The starting design is a 66-residue minibinder that lays its second and third helices against a limonene-1,2-epoxide hydrolase family protein from Sphingomonas.

Target sequence: MGAEETVLAFVAAWNALDQERIHALMADDIFYHNMPLKPVHGREAVKAHLDGWPVDACEWAVINIATKGNVVLTERVDRFVRGEDRITVPVMGAFEVADGRIVQWRDYFDMGALKPELR

Starting design: MTVRELLEELRRLAERLPKSGFIENIRESLEDIGERYDDDDEALIRFIRFFIHMFRSRVEEQERAQ

Predicted complex (target, then binder):
């Protein structure tokens, strides 16, 4: 599976909340970095980190995608639902894929743009 | 509230939750950022408030399950 197909499958797995598929698309040594926060290394650690904030739904919309070799760049708007909270995050993602699995996942976003839409 | 005051509140909420790599990653990241930004940085204040809300929600869920 090509690099772009791998990343689109990853986004689709998140939109379906298919945890088994999300995990299977990560390399054992994946590097995950939400740029304002500290990076997380390794599939087990990334799974534990992501499980720390379970959501009821995801709607990750890919606006633009570009691929060069094994590198995939995405412009997205990621929406999350958790209870009454609705969170919308405009994000630029950079992925590196090897052997149909994500080895690098870096999300760039504006700290000031994050706020829950409460009430 | 100032960045420093918000980080103190975040720490207090974290102490009420089971230890996890997720909670520690967030707390450490925000403490590091707080050392580099002004105490009244609006974007950082919003960012920390987002995580305070998240931690507080987790504490409330835990207390309801008891």

Helix 2 follows the target's Pro36–Lys38 loop and reaches His49 and Trp53. Helix 3 sets Phe47 and Phe50 against a hydrophobic surface that includes target Phe109, Met111 and Leu114, then continues toward the charged Arg82 and Asp85. All structures and binding outcomes here are computational estimates, and none has been measured. Each candidate is compared with its parent sequence, the best design up to that point.

## Candidate 1: I33F, M54W

This pair is predicted to be deleterious. Phe33 rests on target Pro36 as isoleucine did, while Trp54 keeps methionine's contact with target Trp53 and also reaches Pro54 and Arg82. The contacts do not explain the loss, but added bulk is no guarantee of a better fit.

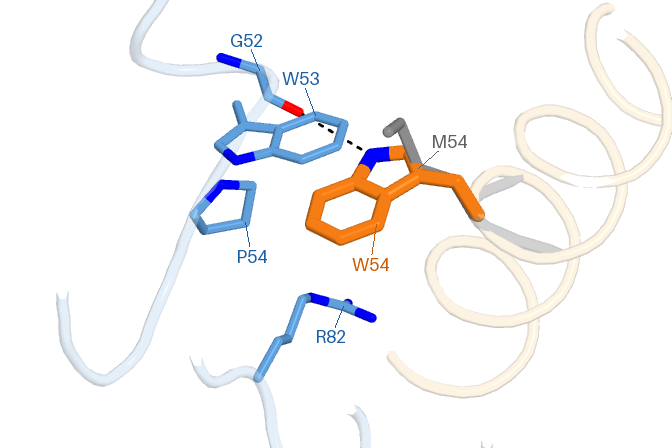
M54W beside target Trp53, Pro54 and Arg82, with the old side chain gray, the new one orange and the target's residues blue. Only one of the repeated predictions is pictured each time, with dashes for its possible hydrogen bonds; the discussion ignores those that don't recur across predictions.

## Candidate 2: F47E, E61W

These substitutions are computed to be strongly unfavorable, and the binder cannot be placed reliably. Phe47 had nestled among target Pro36, Leu37, Phe109, Met111 and Leu114, a greasy site that would poorly accommodate a carboxylate. Tryptophan also cannot replace Glu61's salt bridge to target Arg82.

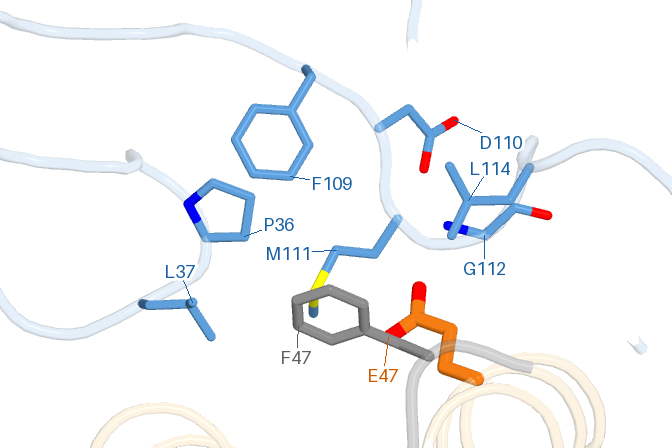
F47E among target Pro36, Leu37, Phe109, Met111 and Leu114.

## Candidate 3: S29Q

On its own, S29Q is predicted to be highly deleterious, leaving the binding mode uncertain. Ser29 lies against target Leu37 and hydrogen-bonds to the backbone of Lys38. Glutamine can form hydrogen bonds too, but is probably too long for so close an approach.

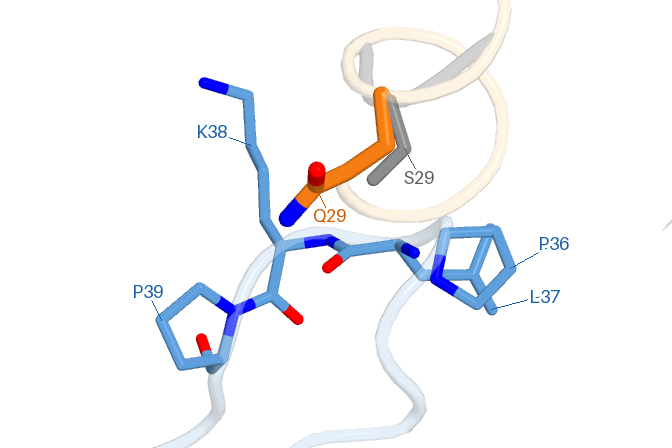
S29Q, overlaid on the parent's pose, beside target Leu37 and Lys38.

## Candidate 4: N25Q, S29D, F50W, M54Y

The combination is computed to be very unfavorable, with no dependable placement. Asn25 and Ser29 both hydrogen-bond to the backbone of target Lys38, and lengthening one while charging the other could spoil that geometry. Larger rings also replace Phe50 and Met54, which both lean on target Trp53. The blame cannot be apportioned.

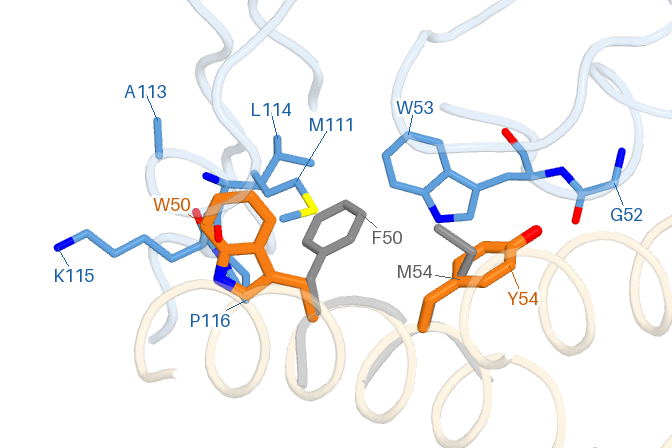
F50W and M54Y, overlaid on the parent's pose, near target Trp53, Leu114 and Pro116.

## Candidate 5: F47M, E61R

Here the predicted effect is severely deleterious, and the docking becomes unreliable. Methionine is hydrophobic but may not fill the site around target Phe109 and Met111 as a flat ring does. Arg61, meanwhile, brings a positive charge where glutamate paired with target Arg82. Either could account for the result.

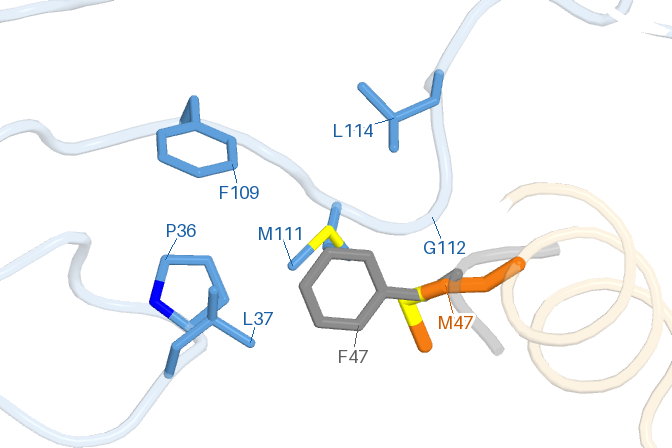
F47M near target Leu37, Phe109, Met111 and Leu114.

## Candidate 6: E28S, L30E

Together these are computed to be strongly unfavorable. Ser28 still meets target Lys38, though without glutamate's complementary charge. Leu30 only grazed target Leu37, and Glu30 makes no persistent contact. Such modest interface changes suggest that the leucine may help pack the binder's own helices.

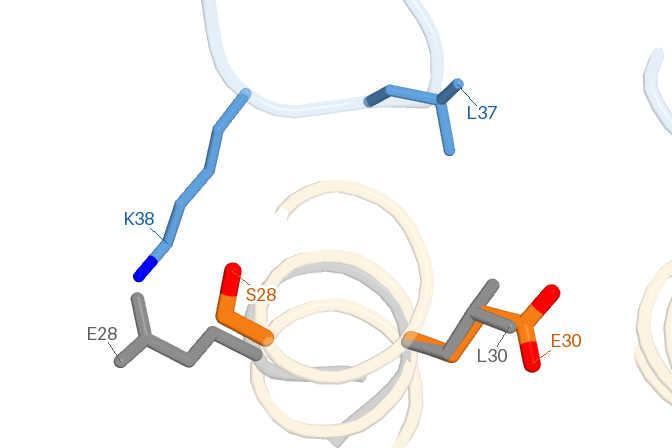
E28S and L30E near target Leu37 and Lys38.

## Candidate 7: N25Q, S29Q

This double substitution is predicted to be highly deleterious, and no trustworthy complex emerges. Both residues that hydrogen-bond to the backbone of target Lys38 grow longer. Since S29Q alone has a similar effect, we learn only that Gln25 does not rescue it.

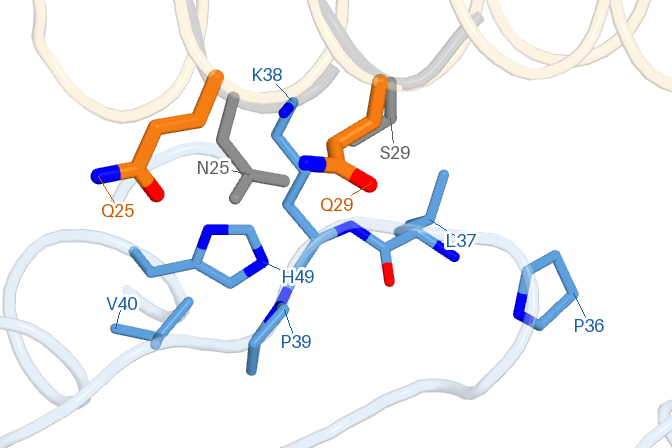
S29Q and N25Q, overlaid on the parent's pose, near target Leu37, Lys38 and His49.

## Candidate 8: G21P, M54V

The pair is predicted to be beneficial. Gly21 had no persistent target contact, whereas proline brushes target Ala48 and His49 and may stiffen the start of helix 2. Val54 keeps the contact with target Trp53 using a more compact side chain. Their contributions are not separable, and both enter the parent sequence.

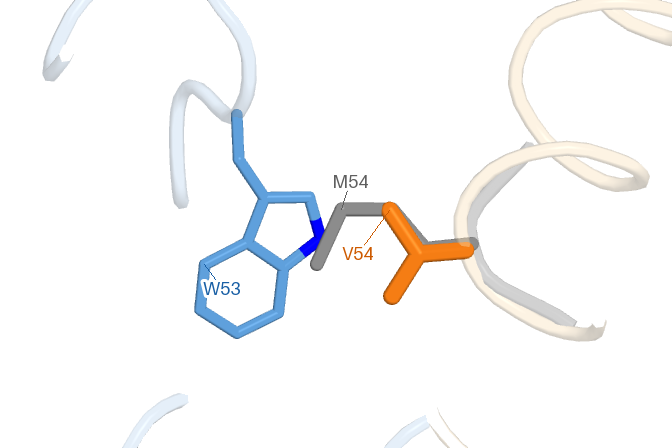
M54V against target Trp53.

## Candidate 9: F22S, F50V

These changes are computed to be very unfavorable, and the binder's position is no longer well defined. Phe22 covered target His49, Gly52 and Trp53, and Phe50 spanned Trp53, Ile87 and Leu114. Shrinking both rings probably leaves much of that surface unfilled.

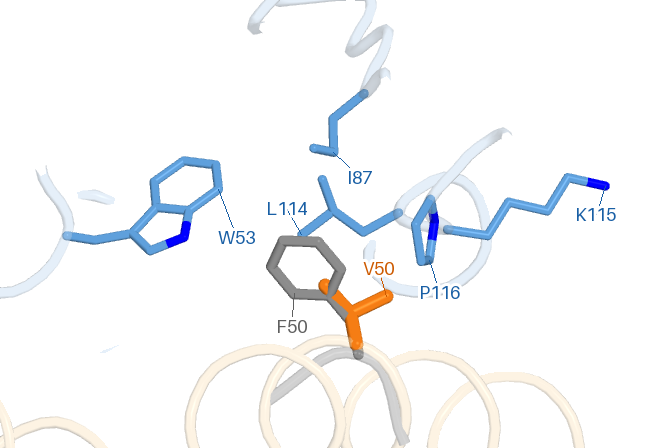
F50V, overlaid on the parent's pose, near target Trp53, Ile87 and Leu114.

## Candidate 10: R58L

R58L is computed to be favorable and is carried forward. Arg58 hydrogen-bonded to the backbone of target Gly52, but also sat close to the positive Arg82. Leucine only skims Gly52, Trp53 and Arg82, so relief of charge repulsion seems to outweigh the lost hydrogen bond.

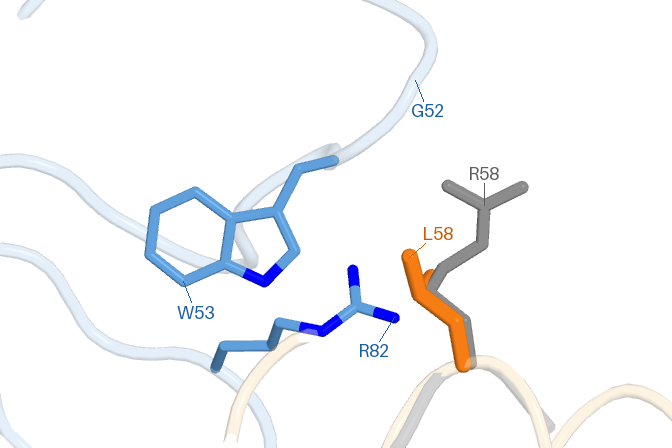
R58L beside target Gly52, Trp53 and Arg82.

## Candidate 11: P18R, A43D

This candidate is predicted to be beneficial and becomes the parent sequence. Neither proline nor arginine at loop position 18 stays in contact with the target. Ala43 grazed target Met111 and Gly112, while aspartate sits more firmly on Gly112 but approaches the like charge of Asp110. The contacts offer no clear explanation for the gain.

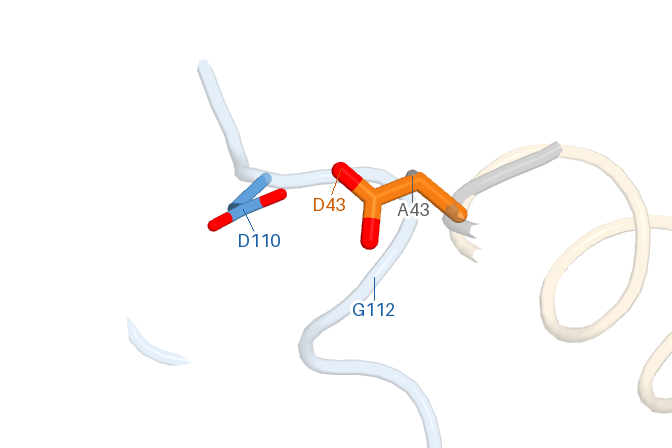
A43D near target Asp110 and Gly112.

## Candidate 12: F47E, E61Q

The computed outcome is strongly unfavorable. Of Phe47's hydrophobic partners on the target, glutamate retains only Met111, and Gln61 reduces the salt bridge with target Arg82 to a hydrogen bond.

The surroundings shift too: binder Ile33 leaves target Pro36, and binder Tyr37 leaves Met111. New contacts from binder Phe50, Phe51 and Ser57, to target Lys115, Met111 and Arg82 respectively, do not compensate. Losing the ring is the likelier cause, though it is not isolated.

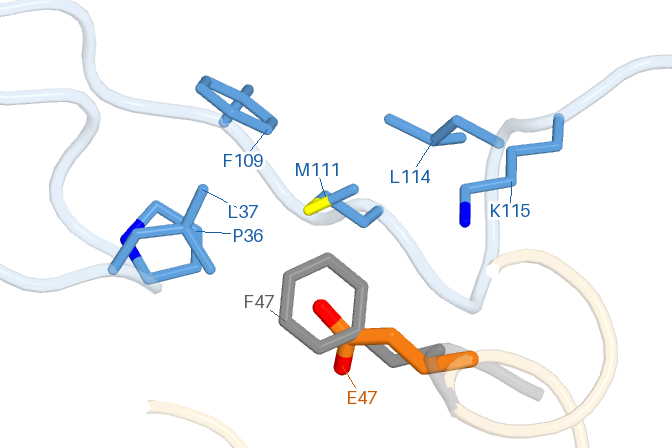
F47E near target Pro36, Leu37, Phe109, Met111 and Leu114.

## Candidate 13: I33V, R46K, F51D, L58F

This set is predicted to be severely deleterious, with no convincing docked arrangement. Ile33 rested on target Pro36, while the other replaced residues made only glancing contacts. F51D is a plausible suspect, since it puts a charge near target Leu37 and may disturb the binder's core, but the other substitutions cannot be cleared.

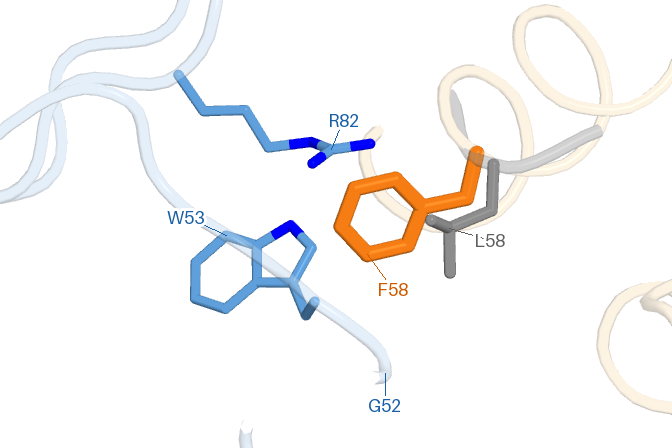
L58F, overlaid on the parent's pose, near target Gly52, Trp53 and Arg82.

## Candidate 14: S20N, I33L, R46E, S57R

The group is computed to be favorable, and all of it joins the parent sequence. Ser57 only brushed target Arg82, whereas Arg57 forms salt bridges with Glu84 and Asp85. Glu46 lies against target Lys115, where arginine had skimmed Gly112 and Leu114. Asn20 newly grazes target Gly52, and Leu33 touches Pro36 and Met111 lightly, in place of isoleucine's firmer hold on Pro36.

Binder Pro21 and Leu58 settle onto target Ala48 and Trp53 respectively, while binder Phe50 leaves Trp53. The new salt bridges are an attractive explanation, but an unproven one.

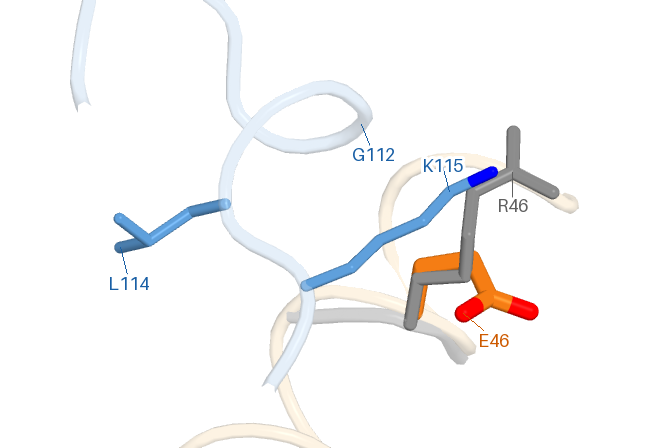
R46E near target Gly112, Leu114 and Lys115.

## Candidate 15: M1R, T2N, E24D, E46R

These substitutions are predicted to be neutral, so the parent sequence stands. Positions 1, 2 and 24 have no lasting target contact before or after. Restoring Arg46 trades contact with target Lys115 for Gly112, which suggests that position 46 tolerates either charge and was not the main source of the previous gain.

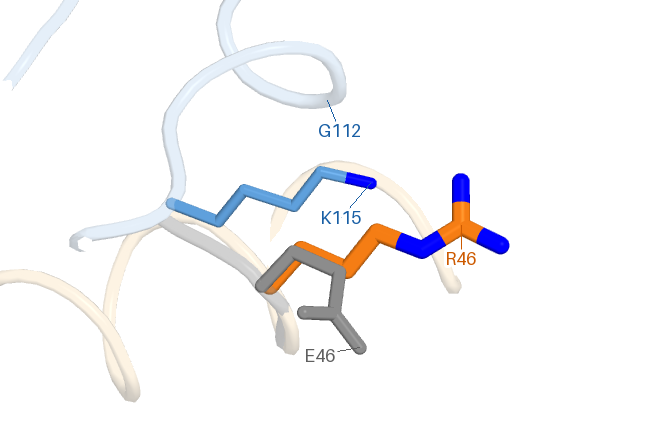
E46R near target Gly112 and Lys115.

## Candidate 16: F22R, I26L

The pair is computed to be very unfavorable, and the modelled placement is doubtful. A flexible, charged arginine is probably a poor stand-in for Phe22's ring against target His49, Gly52 and Trp53. Leucine preserves hydrophobicity at position 26 but changes the shape presented to target Leu37, so it may contribute.

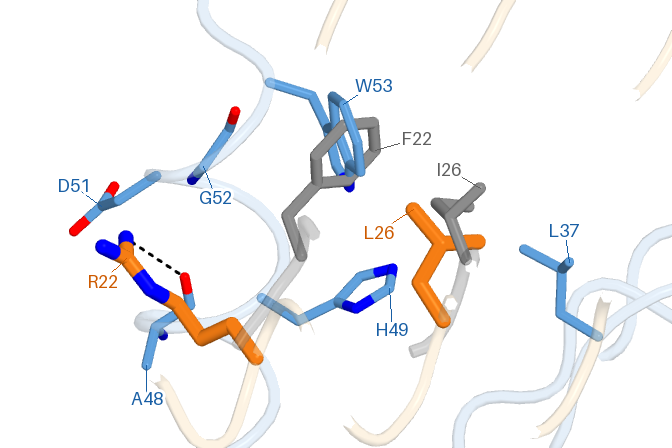
F22R and I26L near target Leu37, His49, Gly52 and Trp53.

## Candidate 17: N20D, F22L, I26W, D43H

This combination is predicted to be highly deleterious, again without a reliable binding mode. Leu22 removes the ring beside target Trp53, and Trp26 may crowd target Leu37. Asp20 adds charge near target Gly52, while His43 removes the acid near Asp110. As with every other replacement of Phe22, accompanying changes obscure the cause.

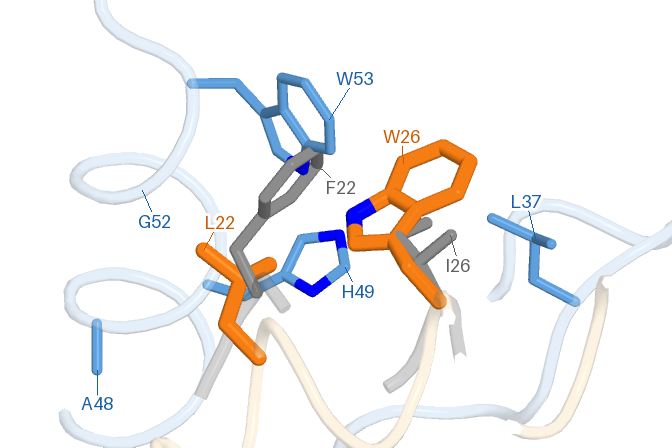
F22L and I26W near target Leu37, His49, Gly52 and Trp53.

## The final design

Candidate 14 is the best overall, with a confidently modelled interface and predicted binding far better than the start's. It carries P18R, S20N, G21P, I33L, A43D, R46E, M54V, S57R and R58L.

Final sequence: MTVRELLEELRRLAERLRKNPFIENIRESLEDLGERYDDDDEDLIEFIRFFIHVFRRLVEEQERAQ

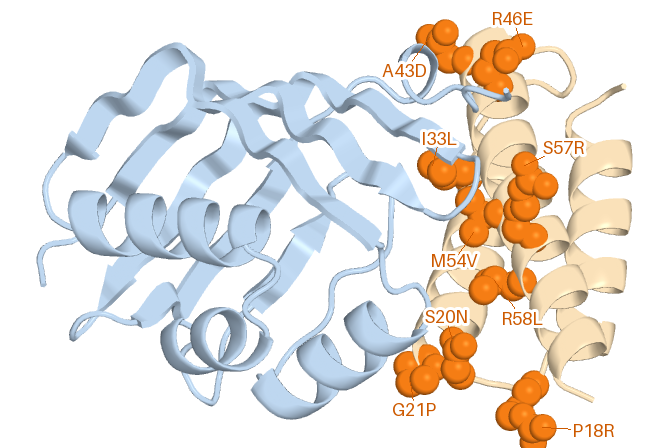
The final complex, with the target pale blue, the binder pale orange and side chains that differ from the start as orange spheres.

The predictions favor keeping phenylalanines on the target's hydrophobic surface: Phe22 against His49 and Trp53, Phe47 among Pro36, Leu37, Phe109, Met111 and Leu114, and Phe50 on Ile87, Leu114 and Pro116. Each was only ever replaced alongside other residues, so their importance is inferred. Along target Leu37 and Lys38, the favored arrangement has short hydrogen-bonding side chains at binder positions 25 and 29, isoleucine at 26, and acids at 28 and 32. The evidence is clearest for Ser29.

On helix 3, the predictions favor modest aliphatic residues at 54 and 58 beside target Trp53, followed by matched charges: Arg57 for target Glu84 and Asp85, and Glu61 for Arg82. Binder His53 retains its hydrogen bond to Asp85 in the final model, but is never varied. The changes to avoid, on these predictions, are a longer side chain at 29, positive charge beside target Arg82, loss of the phenylalanine rings, and acids in place of hydrophobic residues at 30, 47 or 51.